User: The target is a bacterial thioredoxin domain-containing protein: MKRRTLLAIGLAAWLIAGCDLTPKTPFHGLDVTGANLGGELRLTDHTGQVRTLASFRGKVVAVFFGYTQCPDVCPTTLADMAKAMKLLGPDADRVQVLFVTVDPKRDTKELLAQYVPAFNPAFLGLWGDAAETAKVEKDFKIYAQERAGREPGSYTMDHTAQTFVFDREGKLRLVFPYGLETAKIAADLKVLLNS

The starting design is a 90-residue minibinder: MSRLEIVERVIAELERVVREKGLFDADFEKLDDEDKDLVTAYRKLREARKRARRGEDESWVFGKLAYAFVVFYFAGDPEMAAEILDHLRQ

A model of the two together, with the target as the first chain:
């Protein structure tokens, strides 16, 4: 009995160890399901509408924090997301991409209305005043740091380049690091759309 | 207009402005922020031209054009800003 039980446990342990060596999630991005991030996200889009995550219920929502005067990371990330939408084809209508400015002083709703749709006409730029911006940054744990320019009132922003992905029920599921390949972005979004 | 053609046109305009302002020989760290942005856009677009010629990093090249749009937007060159934006929307 014990020797046959040990052999059966050994085979089951091998199968369990095989499952333990296999990724537990189907995602290429970081699975952050259950993390306490994001809060309500209450901001105004570039068309003048107030938006929350609930505004997009039924869609997968990708939230990226940036600013228009970012020379590299922000525009590259938006262009990659637009490419991922093309890979999704018709499923792209079930995804909403949000660009949240961390620089509301310079990124007016008027500028966001030109900048954000240039990457994809379905993308929305979100704006808040200083207090609203600070709240959203705190809720998402965004590191946005002004770097003083040479002239009074000028500056650049340092920030963490991450994309936060919410499922169709508004639950935070993924974080995409900067530079995640567009095919992997599209694949992860497709998994969420089918879940 | 092709991606490479608009990149070349934007480089030519940035080069003209940077030259007119005497920025090629200036100490970059001493420039005001507007002049730093012009020089940065110029350098980034020259790299974008190299990548576009090689068929590489299409999103990066698109992103550098989007940055150039913002630079001309704040520099008060609405004609160049609109031309870039029209290309990006194609």

Where do they meet?

Model: All structures and binding changes here are computed predictions, not measurements. The binder's third helix lies across the target's Thr68 to Asp72 loop and the helices carrying Pro75 to Asp80 and Leu111 to Phe119. Its fourth helix reaches target Gln114 and Ala118, while its second helix and the preceding loop approach the target loop around Arg150.

User: Call the running best the template. True or false: G63F+A66M+F69H+F74N would cost the binder some predicted binding.

Model: True, the predicted loss is large, and no reliable pose emerges. All the edits fall in the third helix. Binder Gly63 sits close to target Pro75 and Thr76, where a phenyl ring may not fit, and replacing Phe69 and Phe74 puts polar groups where nonpolar rings cover target Leu111.

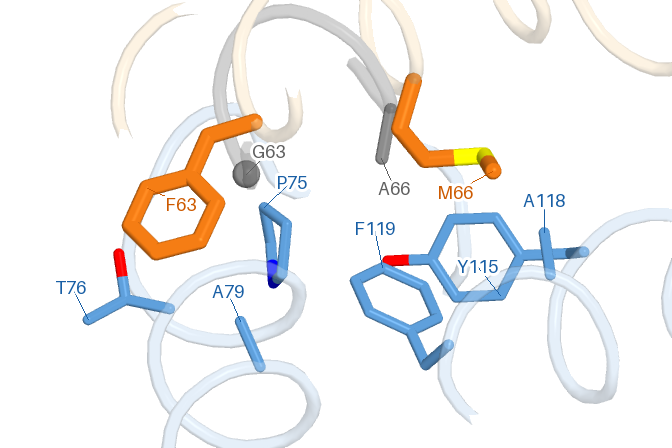
A66M and G63F near target Pro75, Thr76 and Phe119, with old side chains gray, new ones orange and target residues blue. Dashes in these pictures mark polar contacts in a single prediction; the text counts only contacts that most of the models share.

User: Is E29P+F62L+Y67L+F74V harmful or helpful to the complex?

Model: Very harmful in the prediction. In the template, binder Phe62 rests on target Ala79 and Phe119, binder Tyr67 on target Gln69 to Pro71, and binder Phe74 on target Gln69 and Leu111. Smaller side chains plausibly cover less surface, though there is no dependable pose to confirm it.

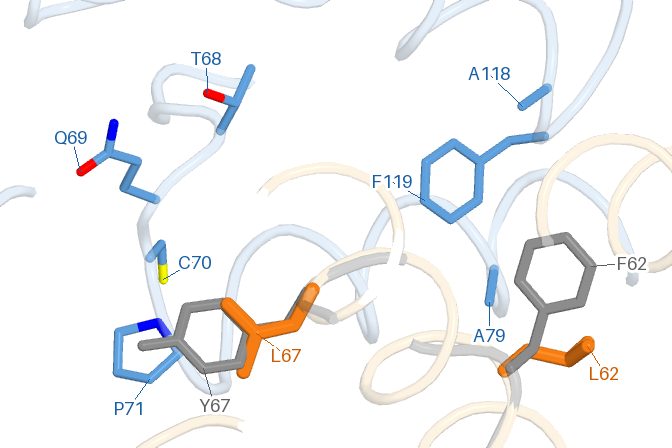
Y67L and F62L with target Gln69, Cys70, Pro71 and Phe119.

User: After D33Q+S59N+K64M, is the binder expected to attach better?

Model: Yes, it is predicted to attach better, and this becomes the template. Binder Asn59 keeps serine's hydrogen bond to target Asp80 and also reaches target Lys83. Binder Met64 stays against target Asp72, giving up lysine's salt bridge and its hydrogen bond to the target Pro71 backbone. Binder Gln33 loses the bond to target Ser154. With these polar links gone, the contacts don't fully explain the gain.

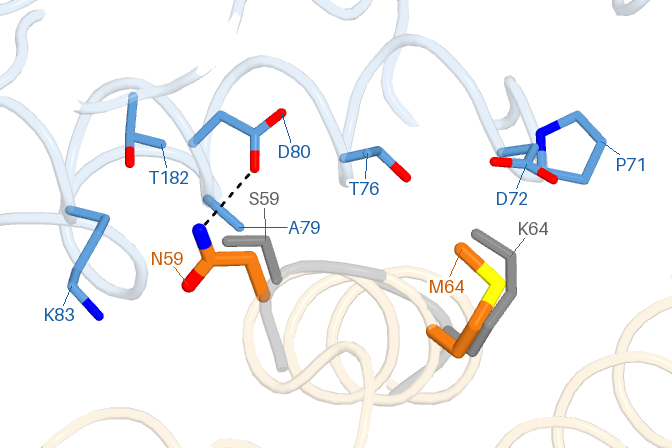
S59N and K64M with target Asp72, Asp80 and Lys83.

User: True or false: E29A+Q33E+N59D+F74S would weaken modelled binding.

Model: True, modelled binding falls sharply. Binder Asp59 forms a salt bridge with target Lys83, but now faces target Asp80 with a like charge instead of a hydrogen bond. Binder Ser74 hydrogen-bonds to target Gln69 while losing target Arg106 and Leu111. Either change could be costly.

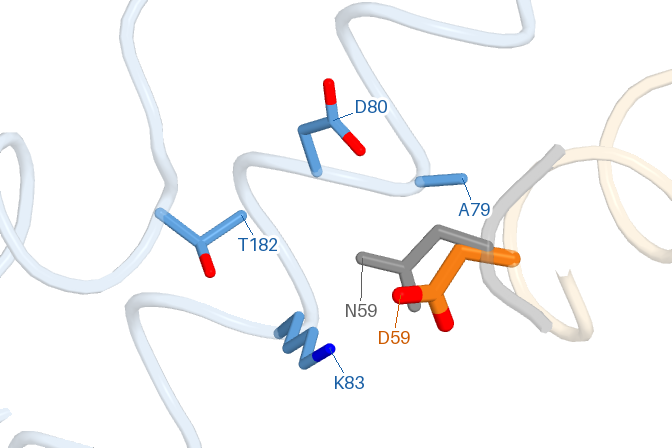
N59D beside target Asp80 and Lys83.

User: Does E29S+G63A+V70L+L85V harm or help?

Model: It is predicted to do considerable harm. Binder Ala63 settles against target Pro75 and Thr76, but binder Leu70 trades target Gln69 for Leu111, and binder Val85 only grazes target Gln114. Binder Thr40, Trp60 and Phe62 lose contacts too, suggesting that the helices sit differently.

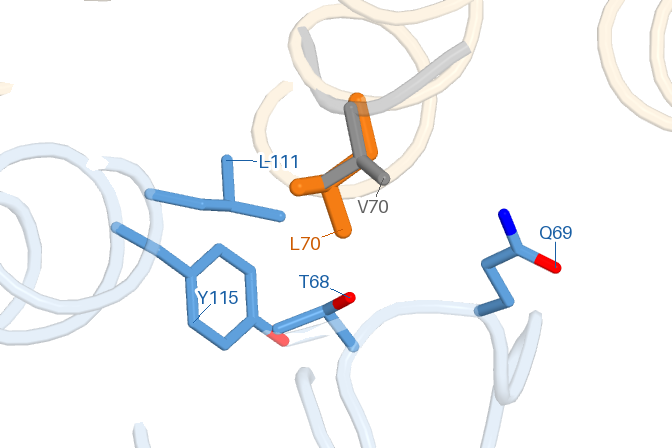
V70L among target Thr68, Gln69, Leu111 and Tyr115.

User: Does F28K+E29Q+N59M+F74H improve predicted attachment?

Model: No, it is predicted to attach about as before, so the template stays. Binder Gln29 gains a hydrogen bond to target Arg150, and binder Gln33 one to the target Tyr155 backbone. These may offset binder Met59 losing the bond to target Asp80 and binder His74 retaining only target Gln69.

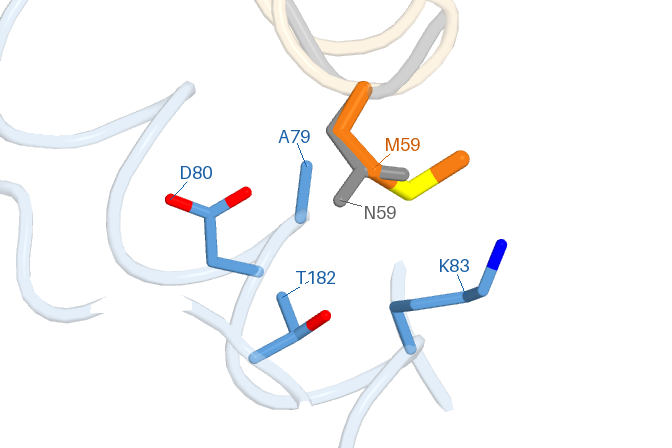
N59M near target Ala79, Asp80 and Lys83.

User: True or false: F28M+D37E+Y73H+F74H would lower computed binding.

Model: True, computed binding drops steeply. Binder His73 still meets target Leu111, but binder His74 leaves it. Target Gln69 now touches binder Glu37 and hydrogen-bonds to binder His74, while parting from binder Val70. F74H also appears in the previous, neutral round, so it can't simply take the blame.

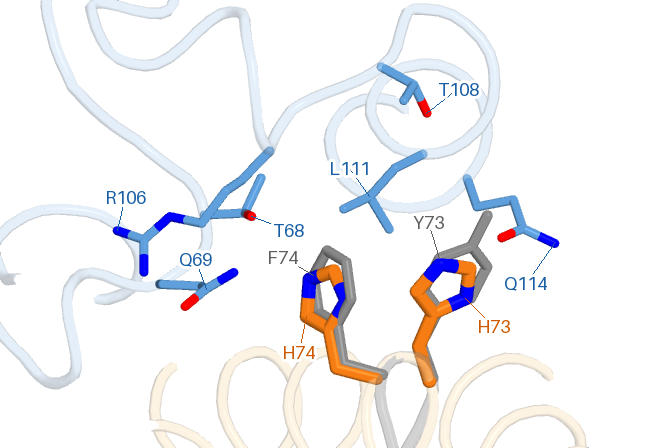
F74H and Y73H with target Gln69, Arg106 and Leu111.

User: Is F28Y+K44H+A66L+L88P harmful or helpful?

Model: Strongly harmful, by prediction. Binder His44 loses the salt bridge to target Asp72. Binder Leu66 adds contact with target Ala118, which binder Pro88 gives up. Proline may distort the end of the fourth helix, consistent with binder Leu85 also leaving target Gln114.

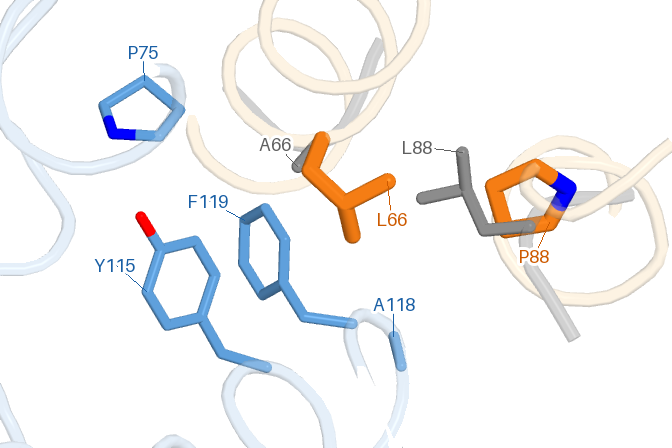
A66L and L88P near target Ala118 and Phe119.

User: With E29K+K44R+N59S+Y73H, does the modelled binder attach better?

Model: No, it is modelled to attach less well. Binder Arg44 keeps the positive charge but not the salt bridge to target Asp72, so geometry probably matters too. Binder Met64 also loses that aspartate. Binder Ser59 still bonds to target Asp80, and binder His73 still touches target Leu111.

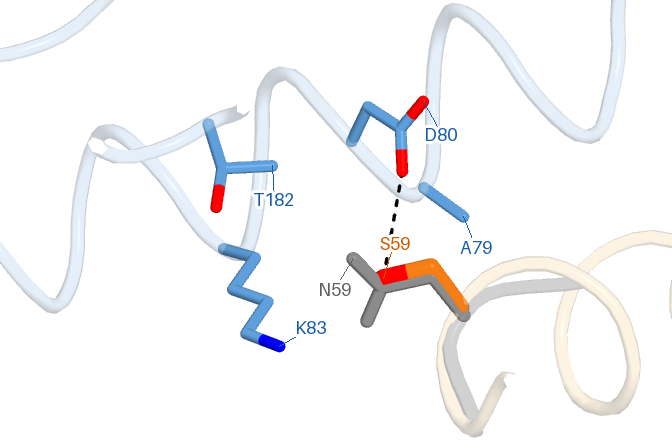
N59S beside target Ala79, Asp80 and Lys83.

User: True or false: M64Q+Y73K+L85Y+L88A would cost predicted binding.

Model: True, the predicted cost is heavy. Binder Lys73 adds a hydrogen bond to target Gln114, but binder Gln64 only brushes target Asp72, and binder Ala88 hardly reaches target Ala118. Binder Phe69 also separates from target Tyr115. The looser packing may outweigh the new bond.

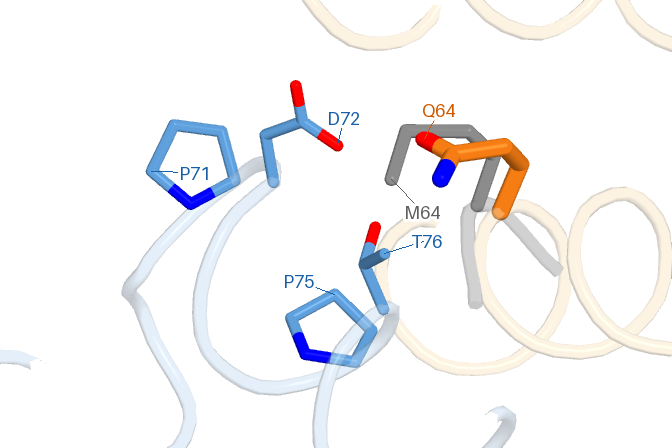
M64Q near target Pro71, Asp72 and Thr76.

User: Would N59K+A66F+Y67M+F74S harm or help the complex?

Model: Severe harm is predicted, and the binder cannot be placed with confidence. The edits remove the binder rings that meet target Gln69 and add bulk where binder Ala66 faces target Phe119. Lost packing and crowding are both possible causes.

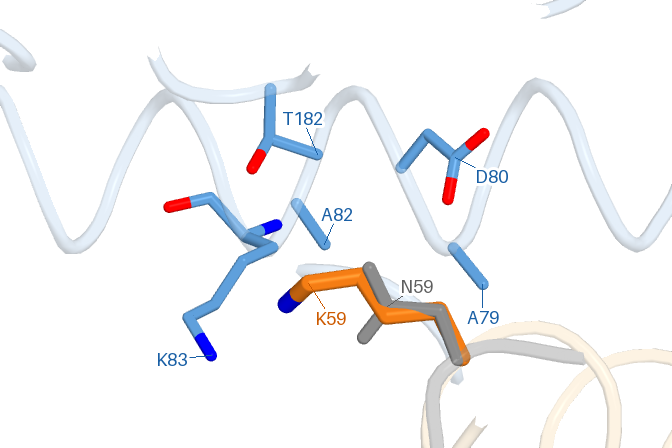
N59K, laid onto the earlier design's pose, near target Asp80 and Lys83.

User: Is attachment expected to improve after S2T+G63A+Y73R+D86A?

Model: Yes, predicted attachment improves, making this the new template. Binder Arg73 keeps tyrosine's contact with target Leu111 and adds a salt bridge to target Glu110 and a hydrogen bond to target Gln114. Its hydrocarbon stem and charged tip suit that mixed surface. Binder Ala63 sets a methyl against target Pro75 and Thr76, which glycine scarcely reaches. Binder Thr2 and Ala86 make no lasting target contact, though the round isolates no single edit.

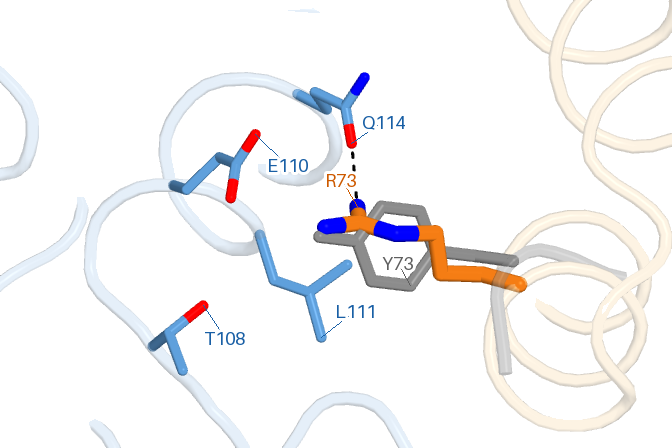
Y73R with target Glu110, Leu111 and Gln114.

User: True or false: K30R+D32E+W60S+A63V would reduce modelled binding.

Model: True, modelled binding is much weaker. Binder Ser60 lacks tryptophan's hydrogen bond to target Asp72. Binder Val63 still meets target Pro75 and Thr76, but binder Asn59 loses its bonds to target Ala79 and Asp80. The branched valine may push the helix outward, or the missing tryptophan may loosen it.

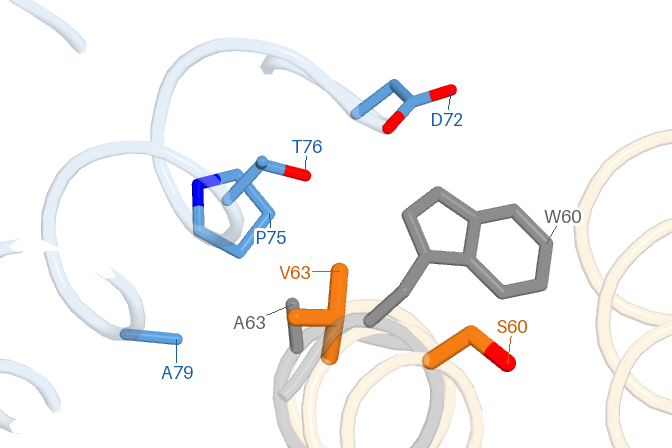
A63V and W60S with target Asp72, Pro75 and Thr76.

User: Is D32P+F62M+F74W harmful or helpful?

Model: Harmful in the prediction. Binder Pro32 and Met62 keep their respective partners, target Glu151 and Phe119. Binder Trp74 holds target Gln69 and Arg106 but loses target Leu111, so a larger ring need not cover more. Binder Asn59 also drops its bond to the target Ala79 backbone.

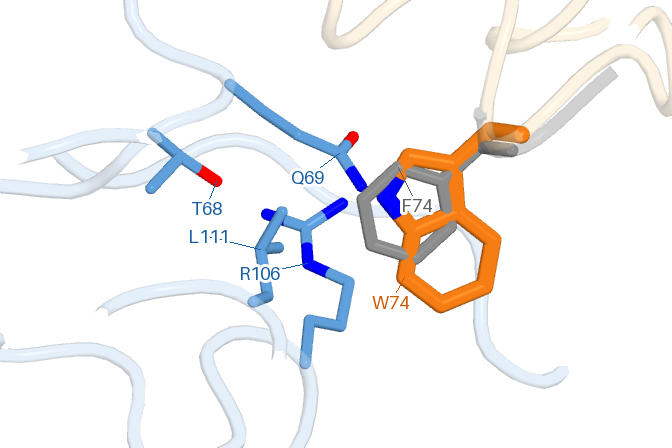
F74W among target Gln69, Arg106 and Leu111.

User: After E29I+Q33H+V70Q+F74I, is computed attachment better?

Model: No, computed attachment is far worse. Binder Gln70 hydrogen-bonds to target Thr68 but leaves target Gln69. Target Leu111 loses both binder Phe69 and position 74, and binder Arg73 loses its bond to target Gln114. The new bonds may not repay burying an amide and uncovering a leucine.

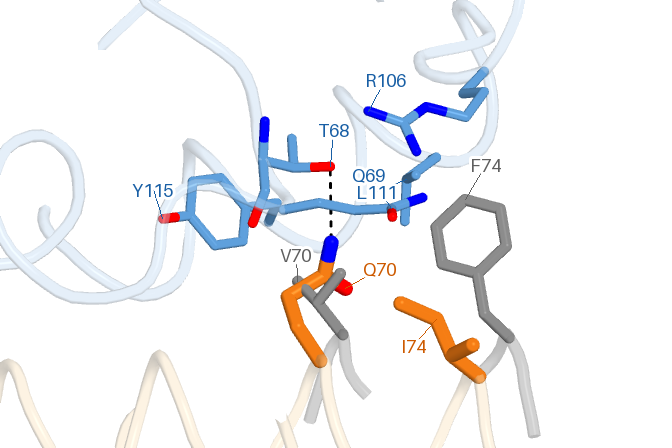
V70Q and F74I with target Thr68, Gln69 and Leu111.

User: True or false: Q33E+D35N+A66M would sacrifice some predicted binding.

Model: False; predicted binding is retained, and the template is unchanged. Binder Met66 keeps target Phe119 and extends to target Tyr115 and Ala118, while binder Glu33 brings a like charge near target Glu151. These effects may cancel or both be small. A66M thus seems unlikely to explain the first round's loss alone.

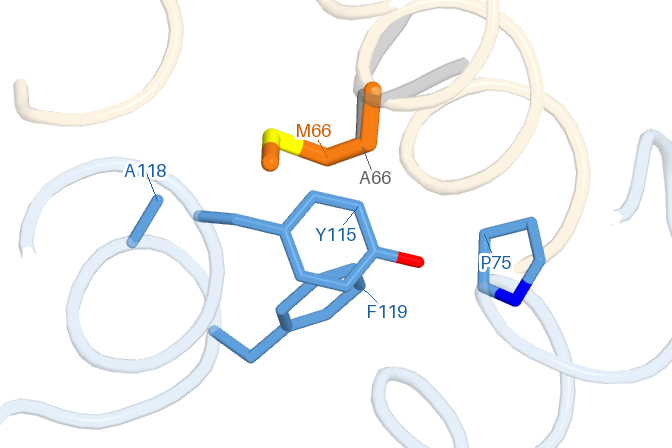
A66M near target Tyr115, Ala118 and Phe119.

User: Does D37L+A63R+Y67D+R73N harm or help?

Model: The predicted harm is large, with no trustworthy pose. Binder Arg63 probably crowds target Pro75 and Thr76, and binder Asp67 replaces the ring covering target Gln69 to Pro71 with a charge. Binder Asn73, short and neutral, cannot reproduce the salt bridge to target Glu110.

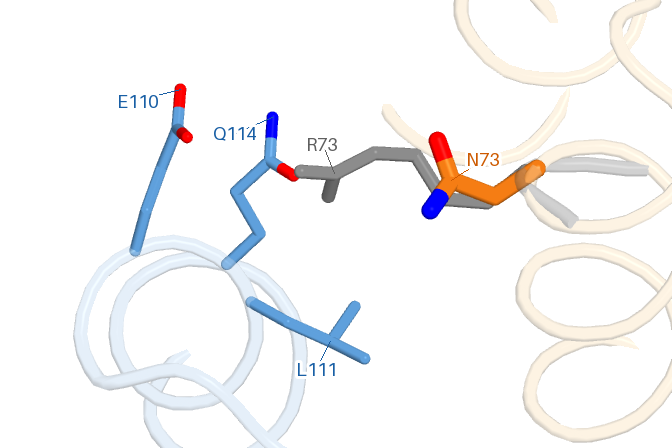
R73N, laid onto the earlier design's pose, near target Glu110, Leu111 and Gln114.

User: Which design comes out best?

Model: The one carrying D33Q+S59N+K64M and S2T+G63A+Y73R+D86A. It is predicted to bind far better than the start, with a confidently modelled interface.

Its sequence is: MTRLEIVERVIAELERVVREKGLFDADFEKLDQEDKDLVTAYRKLREARKRARRGEDENWVFAMLAYAFVVFRFAGDPEMAAEILAHLRQ

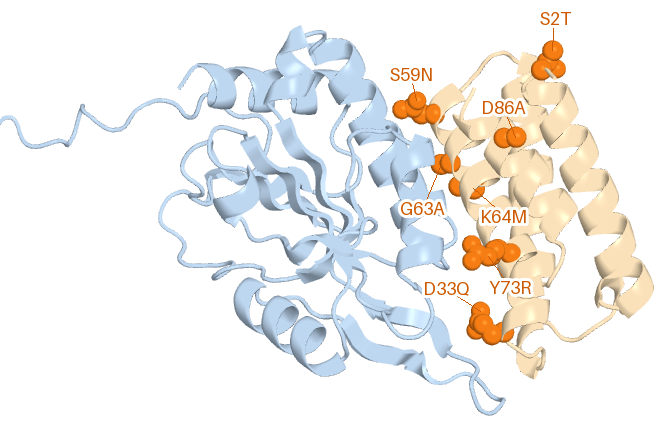
The final complex, with the target pale blue, the binder pale orange and side chains that differ from the start as orange spheres.

User: What does this target want from a binder?

Model: The predictions favor a helix with a largely nonpolar face and polar anchors at its ends, though grouped edits make each preference an inference. In the middle, binder Tyr67 and Val70 cover the target loop around Gln69, binder Phe69 and Phe74 cover target Leu111, and binder Phe62 meets target Phe119. Binder position 63 seems to need a small residue, while 66 accepts alanine or methionine.

At the ends, the predictions favor binder Asn59 donating a hydrogen bond to target Asp80, and binder Arg73 spanning target Glu110, Leu111 and Gln114. They also favor keeping binder Lys44 and Trp60 as partners for target Asp72, and binder Leu85 and Leu88 against target Gln114 and Ala118.

On the binder, they argue against bulk at 63, an acid at 59, proline at 88, and non-aromatic replacements at 67 or 74. Extra hydrogen bonds seldom appear to compensate for lost packing.